# Reading a nanobody interface, edit by edit

The target is a periplasmic binding family protein from Methylococcaceae, or possibly one domain of it: MKRLLVLGLTAALMPFSIAWADLYIIANKDLPATQLDKEDIAAIYLLKKKHWENGDDIMPINLPPQADARTRFTAEIFDSTPDKLGSYWDKMLFKGETPPVTQNSEQAVILFVERIKGAIGYVETKPQSPQIKVLQQFSSK

The starting binder is a nanobody of 114 residues: QVQLVESGGGLVQVGGSLRLSCVVSGSLFRLFDIGWYRQAPGKRREMVADITSGGDTKYAGSVKGRFTISRDNAKKTSYLQMNNVKPEDTGVYYCRLDVIDEYWGQGTQVTVSS

The predicted pose of the binder on its target:
Amino acid sequence: MKRLLVLGLTAALMPFSIAWADLYIIANKDLPATQLDKEDIAAIYLLKKKHWENGDDIMPINLPPQADARTRFTAEIFDSTPDKLGSYWDKMLFKGETPPVTQNSEQAVILFVERIKGAIGYVETKPQSPQIKVLQQFSSK
Amino acid sequence: QVQLVESGGGLVQVGGSLRLSCVVSGSLFRLFDIGWYRQAPGKRREMVADITSGGDTKYAGSVKGRFTISRDNAKKTSYLQMNNVKPEDTGVYYCRLDVIDEYWGQGTQVTVSS
């Protein structure tokens, strides 16, 4: 007289991890800097650091406030959102300082960094250009 | 998250002194400009003193010569030294990081009594 049946339904309740893309801080390959930390990047984008070590002007390149990479960058570097920096930039504009130049797409940022020796930008898609180097990478998770 | 914690408030006699502290969490303290603000009952919050990341200071006219703002980057702390206090100095004192709008402290009460 039998009756077994242990249906071990090991339904894999795999936790779905929502992984954000990595964030890449990019510059021209000929830039003398090889790596930047979070504080360096913050200082550059606040216009508190304006020159590379070789004396070249830093040209920080932004994306529009609604771009995914801009939101990720602002969260990563400033623990904040783009709109929360509004008063800072209003004050800076009143003092005659203009915000970092905005490009409309990551592709436009890549083109700038390829051609402008002092330019620095950020993208979520790792660039494949031999003219670009990565100064910092922030992993999601 | 960046957090700010004010301390050092309390009761002080007219003409007395009090030192407020603002401790800031976060790795970017050295880059921030720090402001002290106050709010008396029924009044708008007003600037009291400001110190830039480079150490340059600015004061409201009502406190100039009596208050001194300072910062210690190693301790991630700003200080407001209040000397020769007046009844008009009564209020809740807040510190603020003026780079990012969302970073205020909870406030510390200062009450000047005769």
């Amino acid at each position: 007289m039998k009756r077994l049946l242990v249906l071990g339904l090991t339904a894999a309740l795999m936790p779905f991890s929502i992984a954000w893309a990595d964030l890449y801080i990019i510059a021209n390959k000929d830039l003398p800097a090889t790596q930047l930390d979070k504080e360096d990047i913050a200082a550059i984008y606040l216009l508190k650091k304006k020159h590379w070590e070789n004396g070249d002007d830093i040209m920080p390149i932004n994306l529009p406030p609604q771009a995914d990479a801009r939101t990720r960058f602002t969260a990563e570097i400033f623990d904040s959102t783009p709109d929360k920096l509004g008063s800072y930039w209003d004050k800076m504009l009143f003092k005659g300082e203009t915000p970092p130049v905005t490009q409309n797409s990551e592709q436009a940022v890549i083109l700038f960094v390829e051609r402008i020796k002092g330019a620095i930008g950020y993208v979520e898609t790792k660039p494949q250009s031999p003219q670009i180097k990565v100064l910092q990478q922030f992993s999601s998770k | 998250q960046v957090q700010l914690v004010e301390s050092g408030g309390g009761l002080v006699q007219v003409g007395g002194s009090l030192r407020l502290s603002c401790v800031v969490s976060g790795s970017l303290f050295r880059l921030f400009d720090i402001g002290w603000y106050r709010q008396a009952p029924g009044k708008r919050r007003e600037m009291v003193a400001d110190i830039t990341s480079g150490g340059d200071t600015k004061y409201a006219g009502s406190v100039k010569g009596r208050f001194t703002i300072s910062r210690d980057n190693a301790k991630k702390t700003s200080y407001l030294q209040m000397n020769n206090v007046k009844p008009e100095d009564t209020g809740v004192y807040y510190c603020r990081l003026d780079v990012i709008d969302e970073y205020w402290g909870q406030g510390t009460q200062v009450t000047v009594s005769s």

Numbering runs sequentially along each chain, without an antibody scheme. All structures here are models, and every outcome comes from prediction rather than a binding measurement.

The site is largely helical. One side carries the target's E39, A42, A43 and L46, followed by K48 in a loop. The other runs from F78 and S80 to K84, L85, S87, Y88 and K91. At the start, the binder's CDR1 loop lies mainly against the first side and CDR3 mainly against the second, while CDR2 reaches K48. Each variant is compared with the parent sequence, meaning the best design so far.

## Variant 1

Q: What follows from S to F at position 27, S to N at 53 and D to F at 98?

A: Predicted binding is greatly reduced, and no reliable pose emerges. In the parent sequence, S27 grazes the target's E39, S53 hydrogen-bonds to K48, and D98 forms a salt bridge with K91. Phenylalanine cannot replace that charge pair, though any of the edits could be responsible.

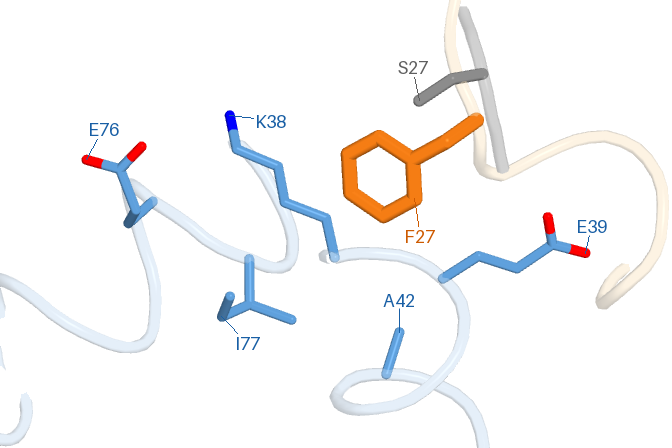
S to F at position 27 near the target's K38, E39 and A42, with the old side chain gray, the new one orange and target residues blue. Throughout, dashed lines are the polar contacts of just the one model drawn; the text follows the consensus of the predictions, so the two can differ.

## Variant 2

Q: How does D to E at position 101, in CDR3, fare?

A: It underperforms in silico, leaving the pose uncertain. D101 makes a backbone hydrogen bond with the target's K84, hydrogen-bonds to S87 and rests against both. Glutamate keeps the charge, so its extra length probably disturbs the fit.

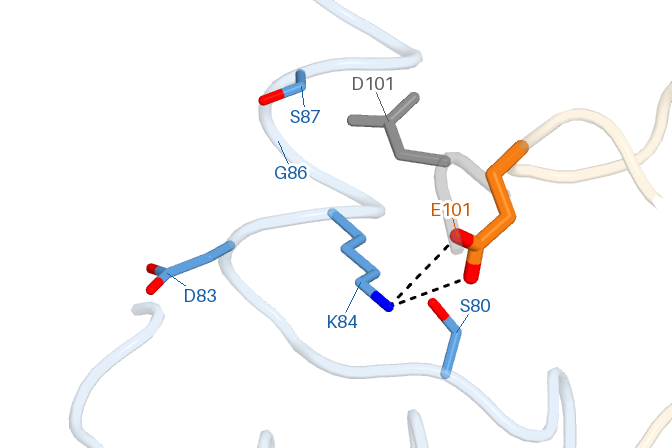
D to E at position 101, beside the target's K84 and S87.

## Variant 3

Q: What about E to Y at position 102?

A: This is far inferior by the score and cannot be placed with confidence. E102 hydrogen-bonds to the target's S80 and lies along K84. In this parent sequence, a neutral ring may be a poor substitute for a flexible acid beside lysine.

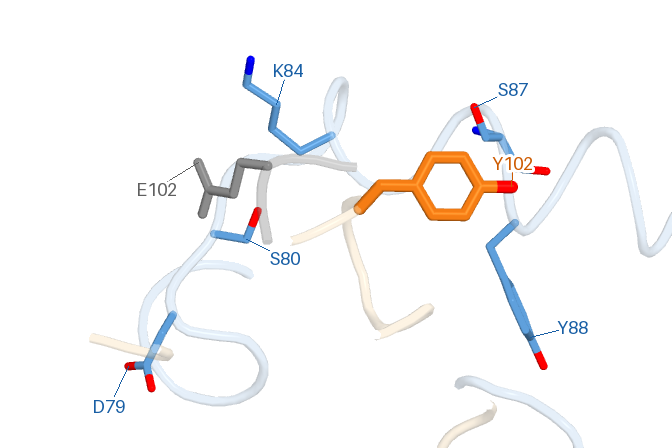
E to Y at position 102, overlaid on the parent pose near the target's S80 and K84.

## Variant 4

Q: Suppose we combine L to I at position 31, D to E at 33 and D to F at 98?

A: The combination is computed to be strongly unfavorable, with no dependable pose. L31 sits against the target's E39, A42 and A43, D33 pairs with K48 and K91, and D98 also pairs with K91. Altering both acids may upset that network, but no edit is isolated.

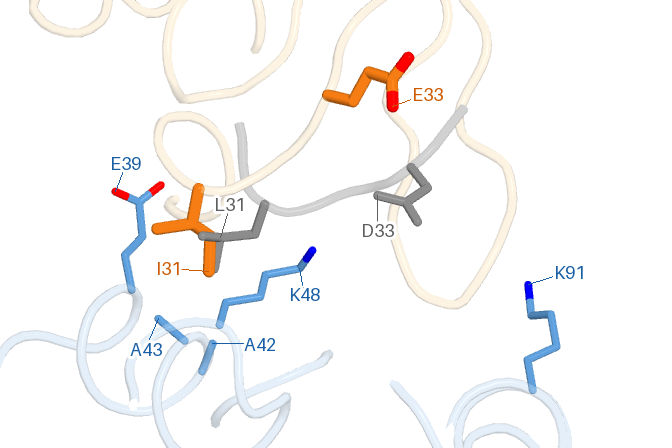
L to I at position 31 and D to E at 33, with the target's E39, A43, K48 and K91.

## Variant 5

Q: In the CDR2 region, what do S to G at position 53, G to R at 54 and K to N at 58 do?

A: Predicted binding is essentially unchanged, and the parent sequence stays. The hydrogen bond from S53 to the target's K48 disappears, while positions 54 and 58 make no lasting contact before or after. That bond appears dispensable.

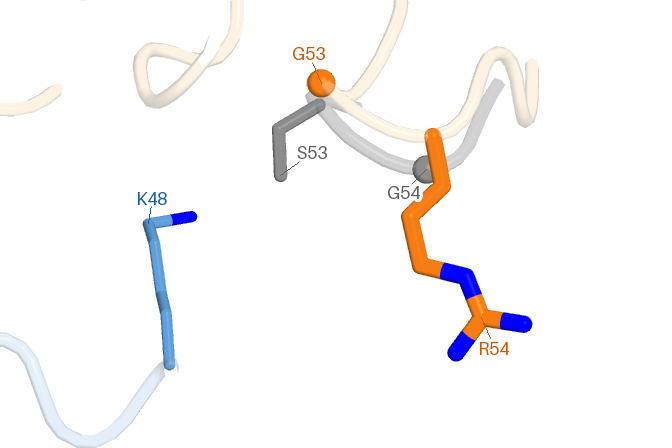
S to G at position 53 and G to R at 54, with the target's K48.

## Variant 6

Q: How do L to I at position 28, L to V at 31 and S to V at 53 compare?

A: The variant outperforms in silico, and all three edits carry forward. I28 keeps the target's E39 and F78 and trades A42 for K38. V31 retains leucine's contacts, including a backbone hydrogen bond to K48, and adds L46. V53 only brushes K48.

Nearby, the backbones of binder residues F29 and R30 gain hydrogen bonds to the target's E39, although the binder's D33 and D98 lose their salt bridges to K91. Compact, branched side chains may seat CDR1 better on the helix, but the credit is shared.

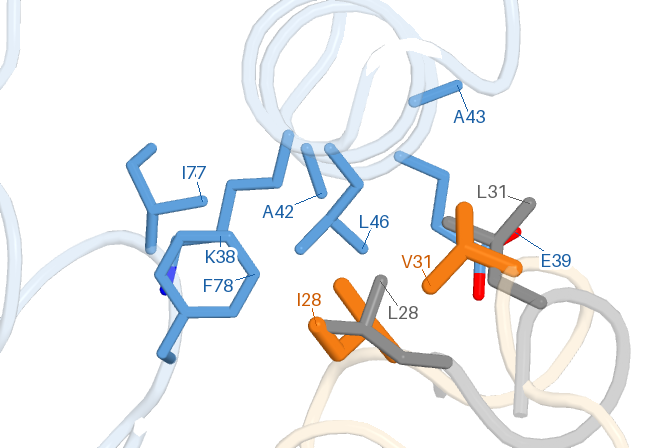
L to V at position 31 and L to I at 28, against the target's K38, E39, L46 and F78.

## Variant 7

Q: Next, what of I to T at position 28, V to L at 31 and D to V at 101?

A: Predicted binding falls steeply, and the pose becomes unreliable. Threonine offers less nonpolar surface to the target's F78, and valine cannot make the side-chain hydrogen bond of D101 to S87. L31 restores a starting residue that supported a pose, so the other edits are likelier suspects.

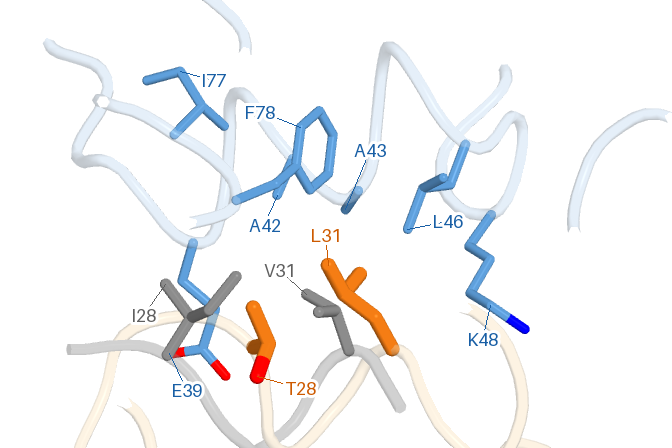
V to L at position 31 and I to T at 28, near the target's E39, L46 and F78.

## Variant 8

Q: What happens with R to H at position 30, V to W at 99 and I to W at 100?

A: The variant badly underperforms in silico and has no convincing placement. R30 forms salt bridges with the target's D37, E39 and D40, which a shorter, mostly neutral histidine is unlikely to keep. V99 nestles against L46, L85 and Y88, and I100 against S80 and L85, where tryptophans may be too bulky.

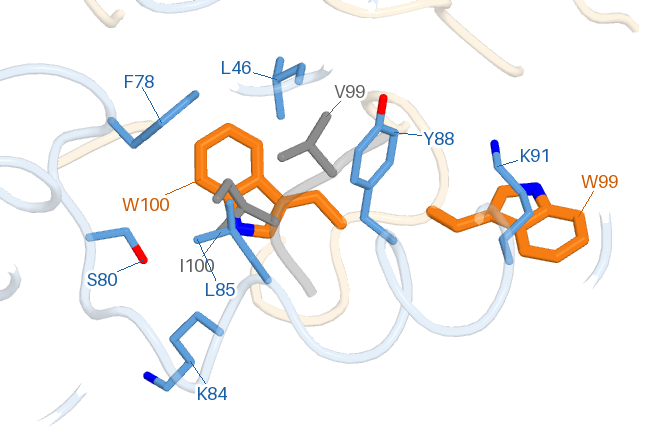
V to W at position 99 and I to W at 100, overlaid on the parent pose by the target's L46, L85 and Y88.

## Variant 9

Q: What does F to L at position 29, in CDR1, do alone?

A: It is computed to be highly unfavorable, and the pose is no longer trustworthy. F29 hydrogen-bonds to the target's E39 through its backbone, which leucine shares, so contacts do not explain this. The ring may support the loop's shape.

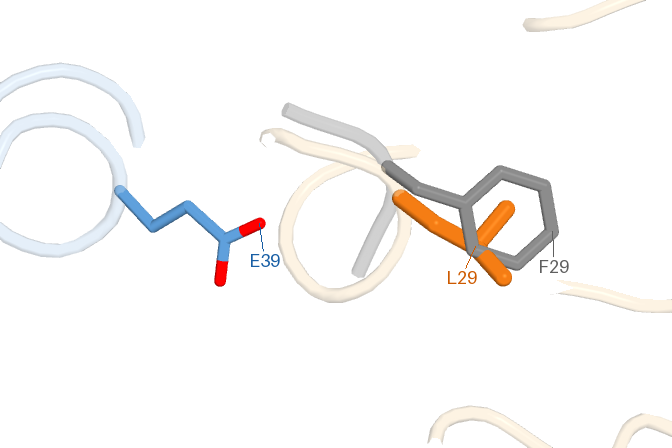
F to L at position 29, with the target's E39.

## Variant 10

Q: Where do R to E at position 30, V to L at 99 and Y to I at 103 lead?

A: Predicted binding is sharply reduced, without a credible pose. Glutamate puts negative charge where R30 meets the target's acidic cluster, so repulsion is plausible. The other edits reshape a contact with the target's L46 and Y88 and remove the hydroxyl by which Y103 bonds to the F78 backbone.

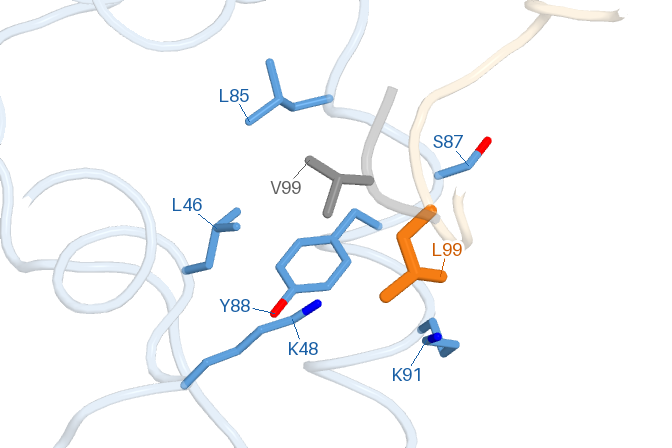
V to L at position 99, overlaid on the parent pose near the target's L46, L85 and Y88.

## Variant 11

Q: And F to N at position 29, V to D at 53 and Y to K at 103?

A: This set is much inferior by the score, with its placement unresolved. V53 hardly meets the target's K48, and Y103 bonds to the F78 backbone. Losing the binder's F29 ring could suffice, given variant 9.

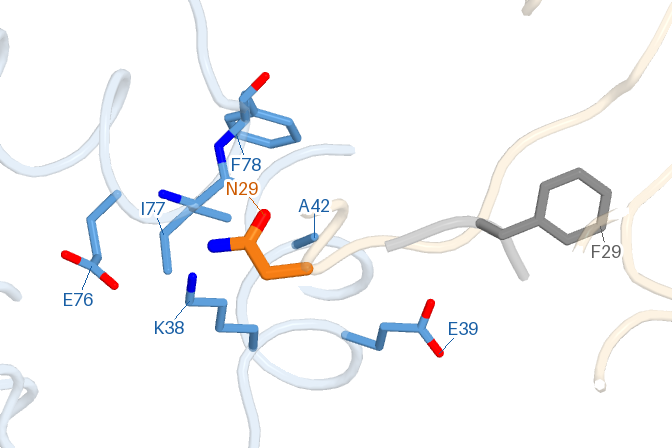
F to N at position 29, overlaid on the parent pose near the target's E39 and F78.

## Variant 12

Q: How do I to S at position 28, D to Y at 98 and D to E at 101 perform?

A: They underperform heavily in silico, and no firm pose results. Serine gives up the bulk that I28 sets against the target's K38, E39 and F78. Tyrosine cannot keep the salt bridge D98 now makes with K48, and E101 repeats an edit that was unfavorable alone.

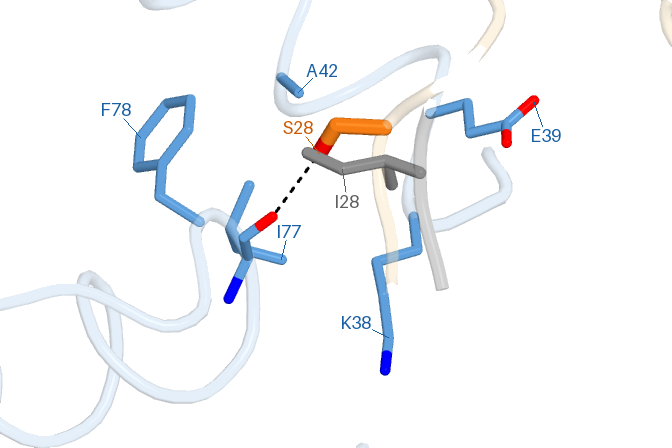
I to S at position 28, near the target's K38, E39 and F78.

## Variant 13

Q: What is the effect of D to E at position 33 by itself?

A: Predicted binding is about the same, so D33 stays. Its salt bridge with the target's K48 fades to a glancing contact with E33. The binder's D98 also pairs with that lysine in the parent sequence, which may cushion the loss.

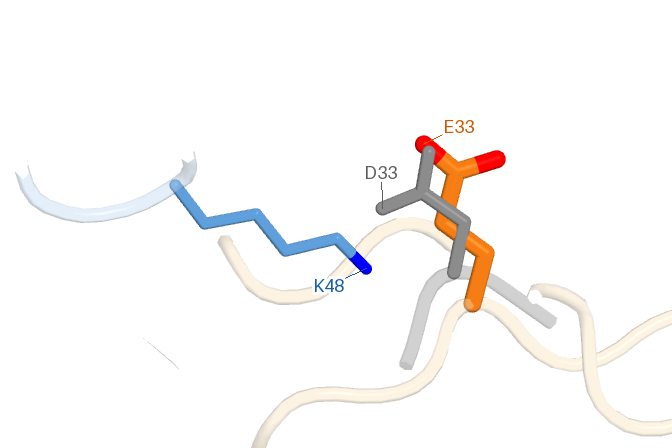
D to E at position 33, beside the target's K48.

## Variant 14

Q: Consider F to L at position 29, I to L at 100 and D to E at 101. What results?

A: The set is computed to be very unfavorable, and the pose is in doubt. The binder's F29 and D101 bond to the target's E39 and S87 respectively, and each of these replacements has underperformed alone. We therefore learn little about leucine where I100 meets S80 and L85.

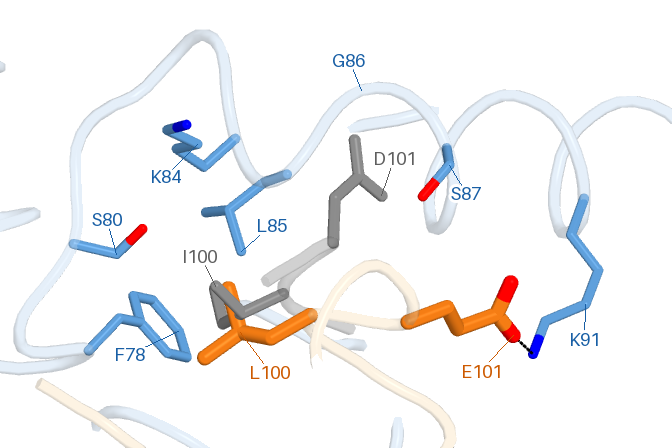
I to L at position 100 and D to E at 101, with the target's S80, K84, L85 and S87.

## Variant 15

Q: What comes of Y to L at position 103, at the end of CDR3?

A: Predicted binding is improved, and L103 joins the parent sequence. The hydrogen bond to the target's F78 backbone goes, and leucine makes no persistent contact. The binder's D101, however, gains packing against K84 and S87 and a bond to the S87 backbone, while I100 loses contact with L85 and E102 its packing on K84. The benefit seems indirect, perhaps from CDR3 resettling.

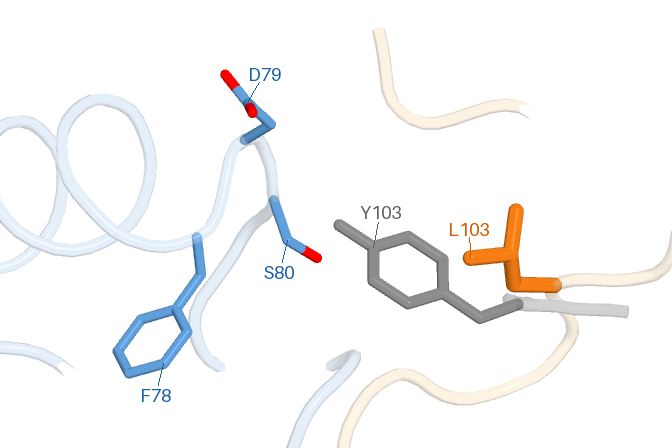
Y to L at position 103, near the target's F78, D79 and S80.

## Variant 16

Q: How about F to L at position 32, I to L at 100 and E to Y at 102?

A: The variant is superior by the score, and all three edits are kept. Position 32 skims the target's K48 as before, and L100 swaps packing on S80 for light contact with F78, S80 and L85. Y102 exchanges a salt bridge with K84 for packing against it and a hydrogen bond to S80.

The binder's Q1 and V2 gain backbone hydrogen bonds to the target's D79, and I28 reaches A42, while V31 loses A42 and L46. Because Y102 was strongly unfavorable in variant 3, its fit apparently depends on the surrounding sequence.

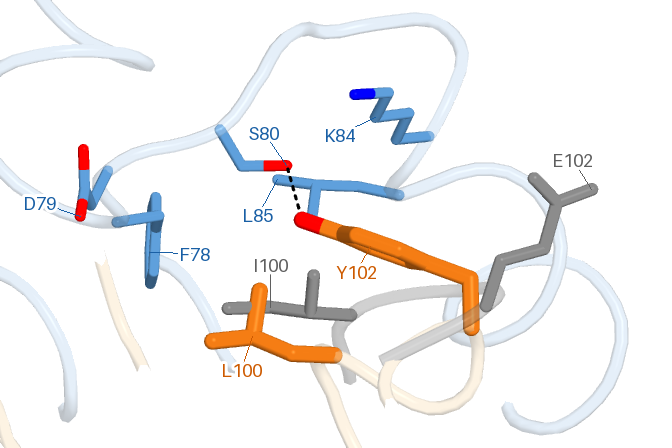
I to L at position 100 and E to Y at 102, by the target's S80, K84 and L85.

## Variant 17

Q: What do F to Y at position 29, V to P at 31 and D to K at 98 yield?

A: Predicted binding drops a long way, with no secure pose. Proline may distort the backbone through which V31 bonds to the target's K48. Lysine reverses the charge of D98 beside K48 and K91, and tyrosine adds a hydroxyl to the sensitive binder position 29. Their effects cannot be separated.

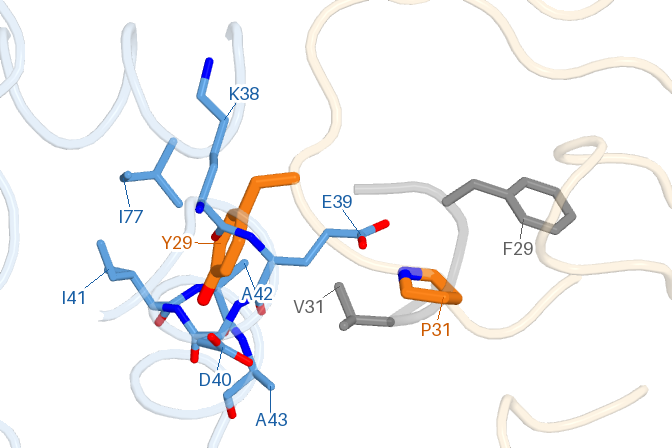
F to Y at position 29 and V to P at 31, overlaid on the parent pose near the target's E39, A42 and A43.

## Variant 18

Q: What about S to T at position 27, D to N at 98 and Y to F at 102?

A: The variant is far inferior by the score and lacks a reliable pose. S27 only grazes the target's K38 and E39. Asparagine removes the charge that pairs with K48, and phenylalanine lacks the hydroxyl for bonding to S80. These small polar losses may add up.

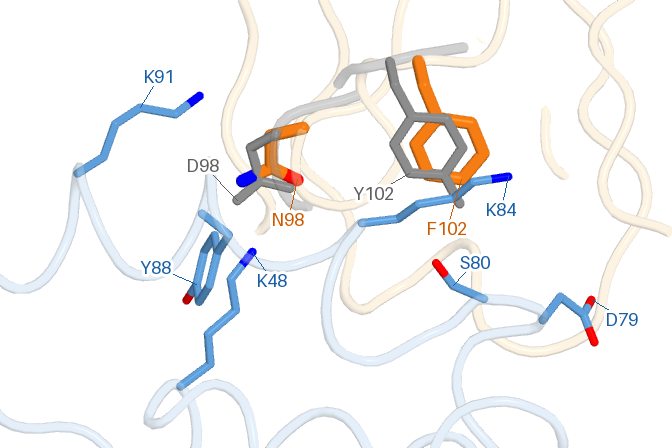
D to N at position 98 and Y to F at 102, with the target's K48, S80, K84 and K91.

## The resulting design

The best design is variant 16, which also carries the edits of variants 6 and 15: QVQLVESGGGLVQVGGSLRLSCVVSGSIFRVLDIGWYRQAPGKRREMVADITVGGDTKYAGSVKGRFTISRDNAKKTSYLQMNNVKPEDTGVYYCRLDVLDYLWGQGTQVTVSS

It greatly outperforms the start in silico, and its interface is predicted with confidence.

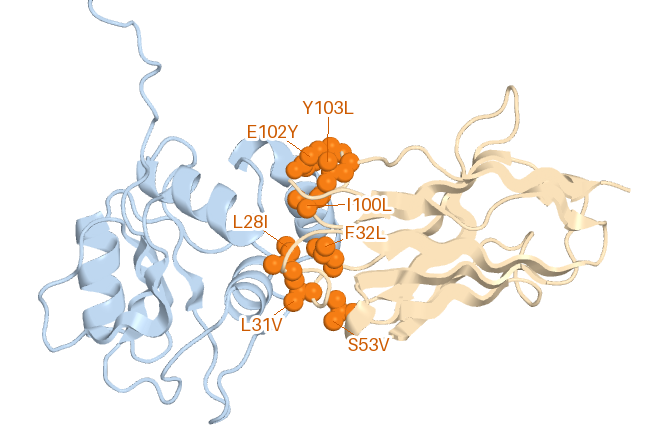
The final complex, with the target pale blue, the binder pale orange and side chains that differ from the start as orange spheres.

## What this target wants

In the binder's CDR1, the predictions favor a positive R30 facing the target's D37, E39 and D40, flanked by branched nonpolar I28 and V31 against the helix. They also favor keeping F29, possibly for loop shape.

In CDR3, they favor short acids: D98 for the target's K48, and D101 for S87 and K91. A compact V99 suits the target's L46 and Y88. Leucine is preferred to tyrosine at binder position 103, and Y102 fits against the target's S80 and K84 in the final sequence. Binder positions 33 and 53 look more forgiving.

The clearest edits to avoid are F to L at position 29 and D to E at 101, each computed to be unfavorable alone. On evidence from combined edits only, the predictions also discourage removing or reversing charge at binder positions 30 and 98, polar residues at 28, proline at 31, and tryptophans at 99 and 100.